Antibody Fv designs against NIF3

The target is NGG1p interacting factor NIF3 from Candidatus Gottesmanbacteria, possibly a single domain of it: MYKFFVFCPRDEKIVEQIIHTASQAGAGTVGKYTHCAFITEGHGTWYPLPGAEPTIGKVRELSKEEEVRIEMECPKEKMQKVFEAVRKVHPYDKISIDAFSIERFE

The starting binder is an antibody Fv: VH: QVQLQQSGPELVKPGASVKISCKASGYTSDFDIDNWVKQRPGQGLEWIGRINLLYGKTNYSEKFKGKATLTADKSSSTAYMHLSSLTSVDSAVYFCAREVYDPDLDENYEYWGQGTSVTVSS VL: DILLTQSPAILSVSPGERVSLSCRASQSVGTSLHWYQQRTNGSPRPLIKYADELVSGIPSRFSGSGSGTDFTLNINSVESEDIADYFCQQEPGNASTFGAGTKLELK

The site spans two helical stretches of the target, around Lys13 to Gln24 and Lys78 to Val89, and the loop from His90 to Asp93. At the start, VH covers the first helix and the loop, VL meets Lys81 and Asp93, and both chains reach Lys88. Numbering is sequential along each chain. Binder residues are marked VH or VL, and unmarked residues belong to the target. All structures and binding outcomes here are computed, not measured. Each mutant is made from the best design so far, the incumbent, and compared with it.

1. For the VH L54K mutant, predicted affinity declines sharply. VH Leu54, in CDR-H2, lies against Lys13 and Gln17, and with lysine in its place the complex has no reliable pose. The swap probably costs a nonpolar contact while setting a positive charge beside Lys13. The starting design remains the incumbent.

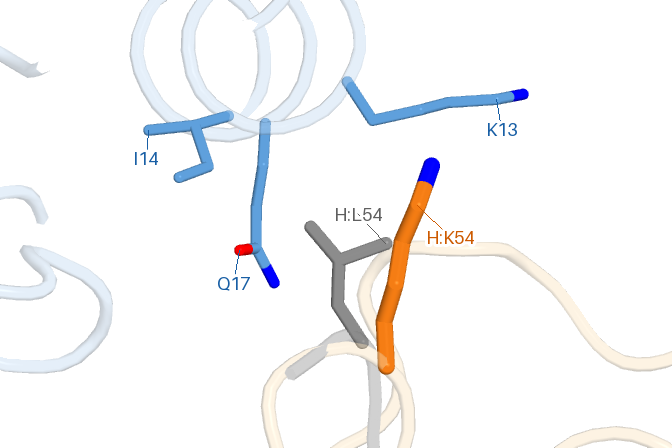
VH L54K, laid onto the earlier design's pose near Lys13, Ile14 and Gln17, with the old side chain gray, the new one orange and target residues blue. In every panel, a dashed line is a polar contact in that particular model; only those that persist from model to model count as bonds in the text.

2. In the VL T31V mutant, predicted recognition of the target is better. VL Thr31, in CDR-L1, has no lasting contact, whereas valine rests against Lys81. Trading a hydroxyl for a methyl keeps the shape and plausibly suits the hydrocarbon stem of that lysine. This mutant becomes the incumbent.

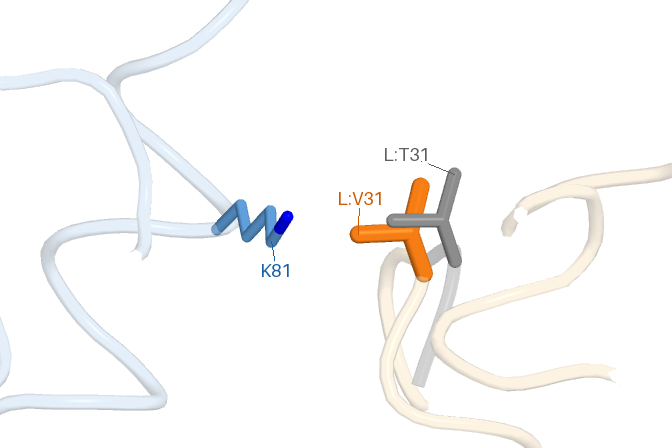
VL T31V beside Lys81.

3. With VH L54S, Y55T and Y101T, the binder is predicted to hold the target more loosely. VH Ser54 only grazes Lys13 and Gln17. VH Thr55 gives up the tyrosine's packing on Ile14 and Pro91 and its hydrogen bond to the Val89 backbone. In CDR-H3, VH Thr101 keeps contact with His20 and adds a hydrogen bond to it, but loses Gln24. The smaller side chains seem to leave the interface underfilled, though no one swap can be blamed. All three are dropped.

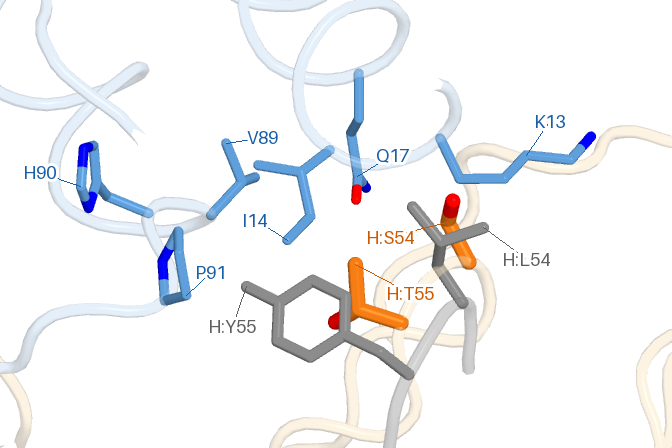
VH Y55T and L54S with Lys13, Ile14, Gln17, Val89 and Pro91.

4. For the mutant combining VH N52G, VH L54M and VL S32E, computed affinity holds about steady. Glycine removes the hydrogen bond from VH Asn52 to Gln17, while VH Met54 preserves the leucine's contacts, as another nonpolar side chain might. VL Glu32 lies against Glu84, which the serine only brushes, despite their like charges. Elsewhere, VH Asp30 loses a salt bridge to Lys13 and VH Tyr55 gains contact with Gln17. Gains and losses may cancel, and the incumbent stays.

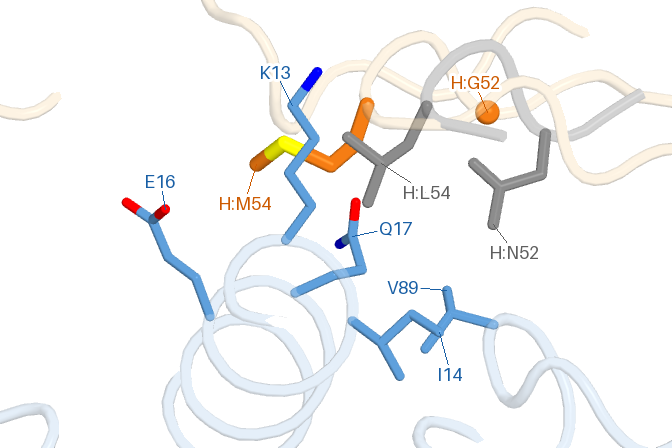
VH L54M and N52G with Lys13, Ile14, Gln17 and Val89.

5. In the VL S32G mutant, modelled recognition is poorer. The serine's faint contact with Glu84 disappears, as does a hydrogen bond from VH Lys57 to the Tyr92 backbone. So little is lost at the swap itself that a more flexible CDR-L1 may be part of the cause. Serine stays.

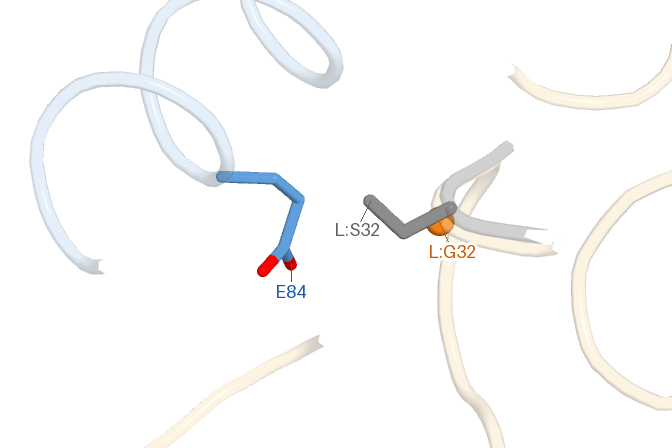
VL S32G beside Glu84.

6. Once VL V31W is made, the binder is expected to bind more loosely. Tryptophan lies on Gln80 and gives up the valine's contact with Lys81. The indole may be too bulky to settle where valine does, so valine is kept.

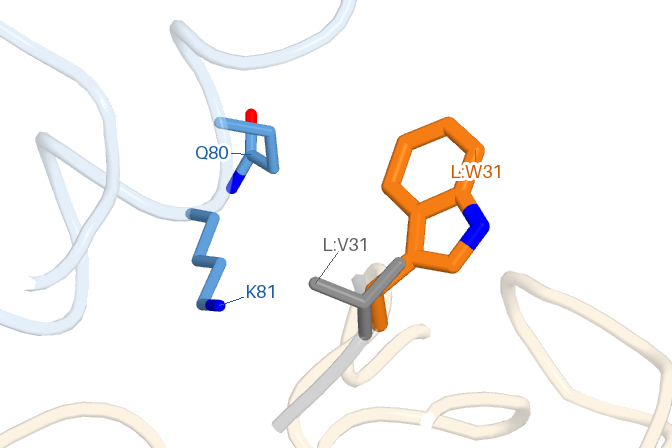
VL V31W with Gln80 and Lys81.

7. For the VH Y55H mutant, predicted affinity improves. Histidine retains the tyrosine's packing on Ile14 and Pro91 and its hydrogen bond to the Val89 backbone. Next door, VH Leu54 now reaches Ile14, although VH Lys57 loses its salt bridge to Asp93. The smaller ring may do the same job while letting CDR-H2 sit more snugly. This mutant is the new incumbent.

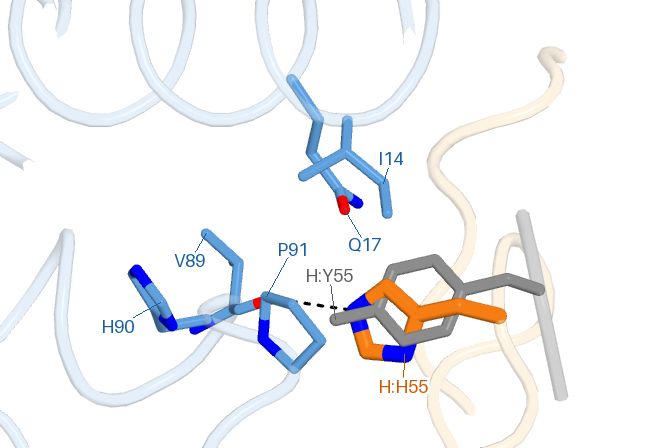
VH Y55H with Ile14, Val89, His90 and Pro91.

8. In the VH D106H mutant, predicted recognition is essentially intact. This CDR-H3 position keeps its backbone hydrogen bond to Gln24 but exchanges the side-chain bond for contact with His35, and VH Phe31 picks up Lys13. The aspartate side chain appears replaceable, but the swap brings no clear gain and is not kept.

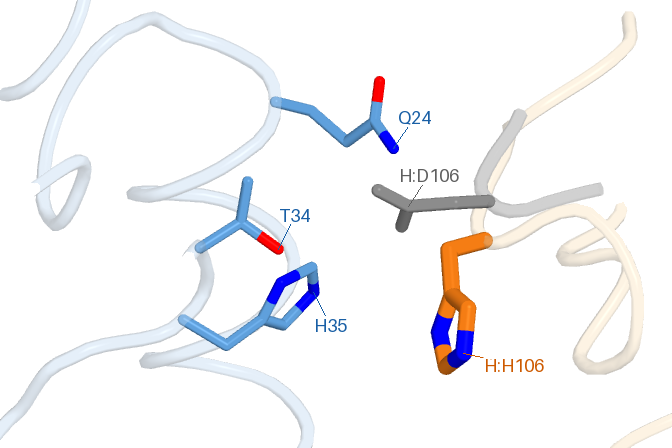
VH D106H with Gln24, Thr34 and His35.

9. With VH L54Q, VL E91W and VL N94K, the binder is predicted to bind far more loosely. The pose shifts, and VH Gln54 only skims Lys13 and Glu16, where leucine covers Lys13, Ile14 and Gln17. In CDR-L3, VL Trp91 lies on Lys88 but cannot replace the glutamate's salt bridge. VL Lys94 bonds to the backbone of His90 and Tyr92 instead of Asp93. VH Asp30 and VH Phe31 also lose contacts with the first helix. Losing both nonpolar packing and a charge pair could explain the result, but the swaps cannot be separated. None is kept.

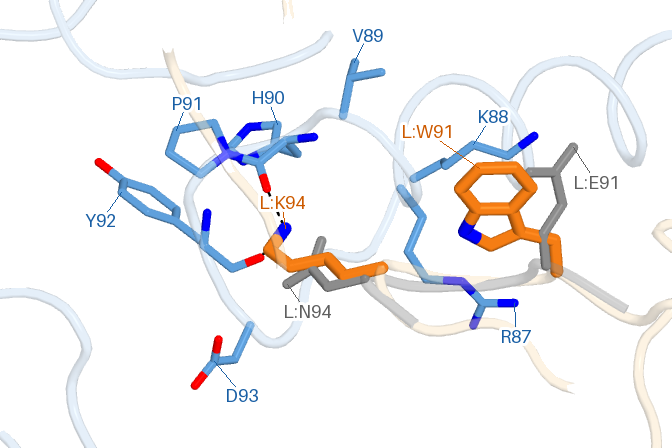
VL N94K and E91W with Lys88, His90, Tyr92 and Asp93, the old binder laid onto the new pose.

10. For the mutant combining VH Y101M, VL S32I and VL P92V, computed affinity improves. VH Met101 lies on Val89, whereas the tyrosine lies on His20. VL Ile32 spans Gln80, Lys81 and Glu84, a much broader contact than serine makes. VL Val92, like the proline, hardly reaches the target. VH Ile33 also gains Val89, VH Glu99 packs against Lys88 and the VL Val29 backbone bonds to Gln80, while VH Asp106 loses a hydrogen bond to Gln24. Better nonpolar coverage of the second helix is a likely reason, though the credit belongs to the set. All three swaps enter the incumbent.

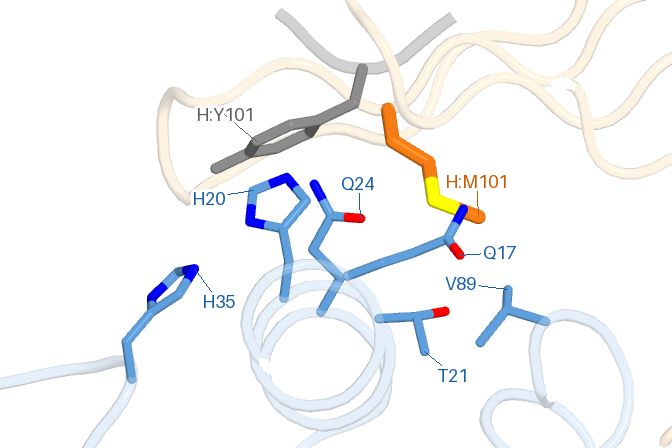
VH Y101M with His20, Gln24 and Val89.

11. In the VL G30E mutant, modelled recognition is much the same. Glutamate makes fuller contact with Gln80 than glycine does. However, the VL Val29 backbone bond to Gln80 goes, along with the packing of VH Ile33 on Val89 and VH Glu99 on Lys88. These losses may offset the gain, and glycine stays.

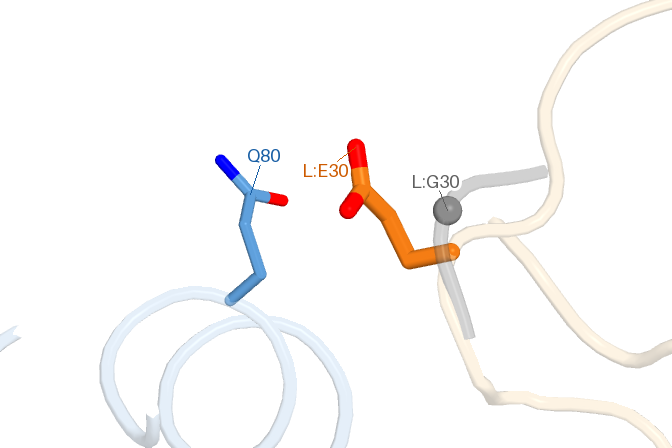
VL G30E beside Gln80.

12. Once VH N52Y, H55A and L105F are introduced, predicted binding is looser. VH Tyr52 still bonds to Gln17 and packs on it and Val89, but lacks the asparagine's bond to the Val89 backbone. VH Ala55 loses all of the histidine's contacts. VH Phe105 reaches His20 and His35, where leucine only brushes Gln24. VH Asp30 and VH Phe31 lose contacts too. The new aromatic packing apparently cannot repay these losses, and the incumbent stands.

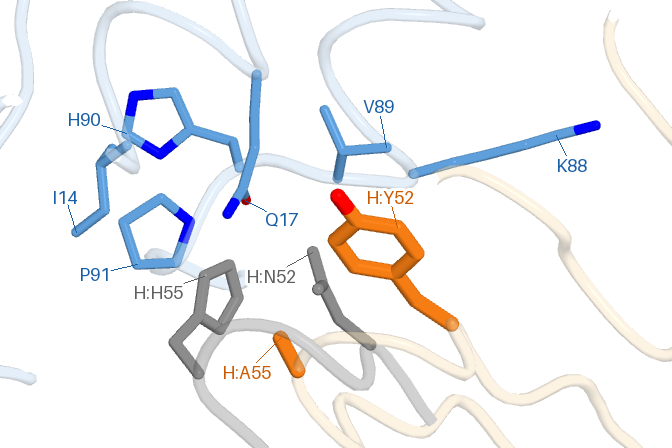
VH N52Y and H55A with Ile14, Gln17, Val89 and Pro91.

13. For the VH F31Y mutant, predicted affinity holds roughly steady. In CDR-H1, tyrosine keeps the phenylalanine's contacts with Glu16 and Gln17, reaches Lys13 and adds a hydrogen bond to Glu16. Across the interface, the backbones of VL Val29 and VL Val31 lose their bonds to Gln80. The hydroxyl seems to be tolerated without a net benefit, so phenylalanine stays.

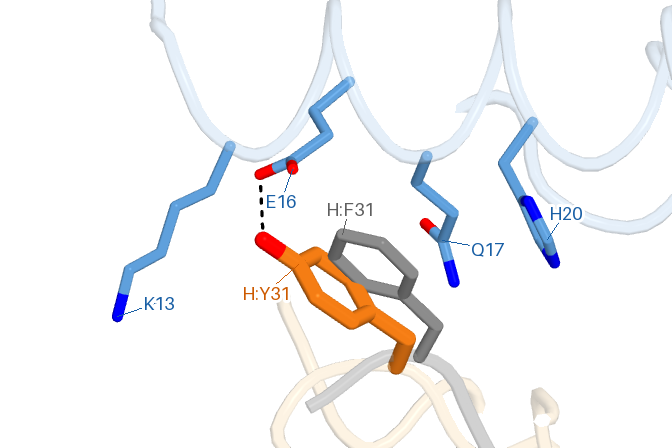
VH F31Y with Lys13, Glu16, Gln17 and His20.

14. In the mutant with VH F31Y, E99L and D102N, expected recognition is about unchanged. VH Tyr31 again bonds to Glu16. VH Leu99 loses the salt bridge to Lys88 and hardly touches it, while VH Asn102 remains as marginal to His20 as the aspartate. VH Met101 gains His20, and VH Pro103 gains Glu16 and His20. This packing may compensate, or VL Glu91 may be partner enough for Lys88. The swaps are not carried forward.

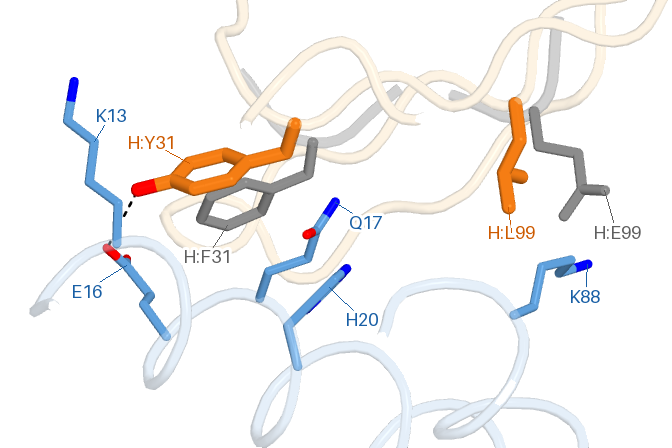
VH F31Y and E99L with Lys13, Glu16, Gln17 and Lys88.

15. With VH D30H, VH F31W and VL E53T, the binder is predicted to bind more loosely. VH His30 loses the salt bridge to Lys13, and VL Thr53, in CDR-L2, loses the one to Lys81. VH Trp31 keeps the phenylalanine's contacts and extends to His20, while VL Val29 and VL Ile32 lose contact with Gln80. Removing two charge pairs probably outweighs the larger ring's reach, though the individual effects are unknown. The incumbent stays.

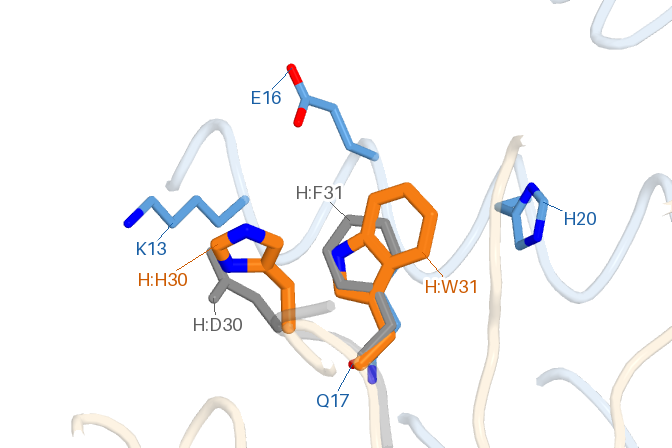
VH F31W and D30H with Lys13, Glu16, Gln17 and His20.

The best design is mutant 10, which carries VH Y55H and Y101M with VL T31V, S32I and P92V. It is predicted to bind far better than the starting Fv, and its modelled interface is confident.

Its sequence is: VH: QVQLQQSGPELVKPGASVKISCKASGYTSDFDIDNWVKQRPGQGLEWIGRINLLHGKTNYSEKFKGKATLTADKSSSTAYMHLSSLTSVDSAVYFCAREVMDPDLDENYEYWGQGTSVTVSS VL: DILLTQSPAILSVSPGERVSLSCRASQSVGVILHWYQQRTNGSPRPLIKYADELVSGIPSRFSGSGSGTDFTLNINSVESEDIADYFCQQEVGNASTFGAGTKLELK

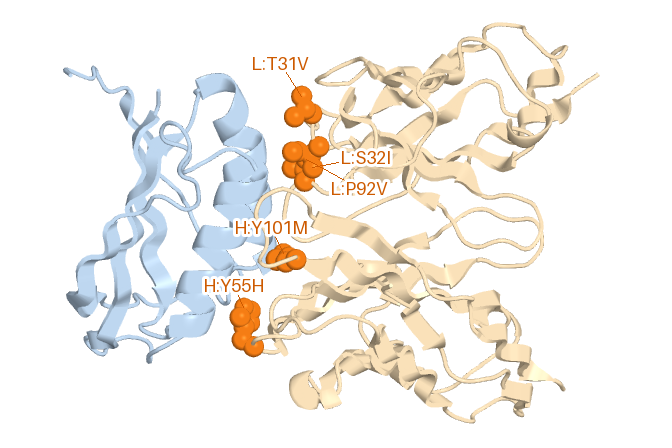
The final complex, with the target pale blue, the binder pale orange and side chains that differ from the start as orange spheres.

The predictions favor a binder anchored through CDR-H2. VH 54 suits a nonpolar side chain against Lys13, Ile14 and Gln17, either leucine or possibly methionine. VH 55 suits a ring that packs on Ile14 and Pro91 and bonds to the Val89 backbone, with histidine ahead of tyrosine. Every mutant with a polar residue at VH 54 or a small one at VH 55 fares worse, although only L54K is tested alone. Nearby, phenylalanine or tyrosine at VH 31 covers Glu16 and Gln17.

Along the second helix, the predictions favor medium-sized nonpolar residues: valine at VL 31 and, as part of one set, isoleucine at VL 32 and methionine at VH 101. Tryptophan at VL 31 and glycine at VL 32 are best avoided. The best design also pairs the target's lysines with acids: VH Asp30 with Lys13, VL Glu53 with Lys81, and VL Glu91 and VH Glu99 with Lys88. Some of these pairs can be lost without a clear predicted cost, but both mutants that replace one of the VL glutamates, alongside other swaps, do worse. Extra contacts from VL 30, VH 31 or VH 106 bring no clear predicted gain.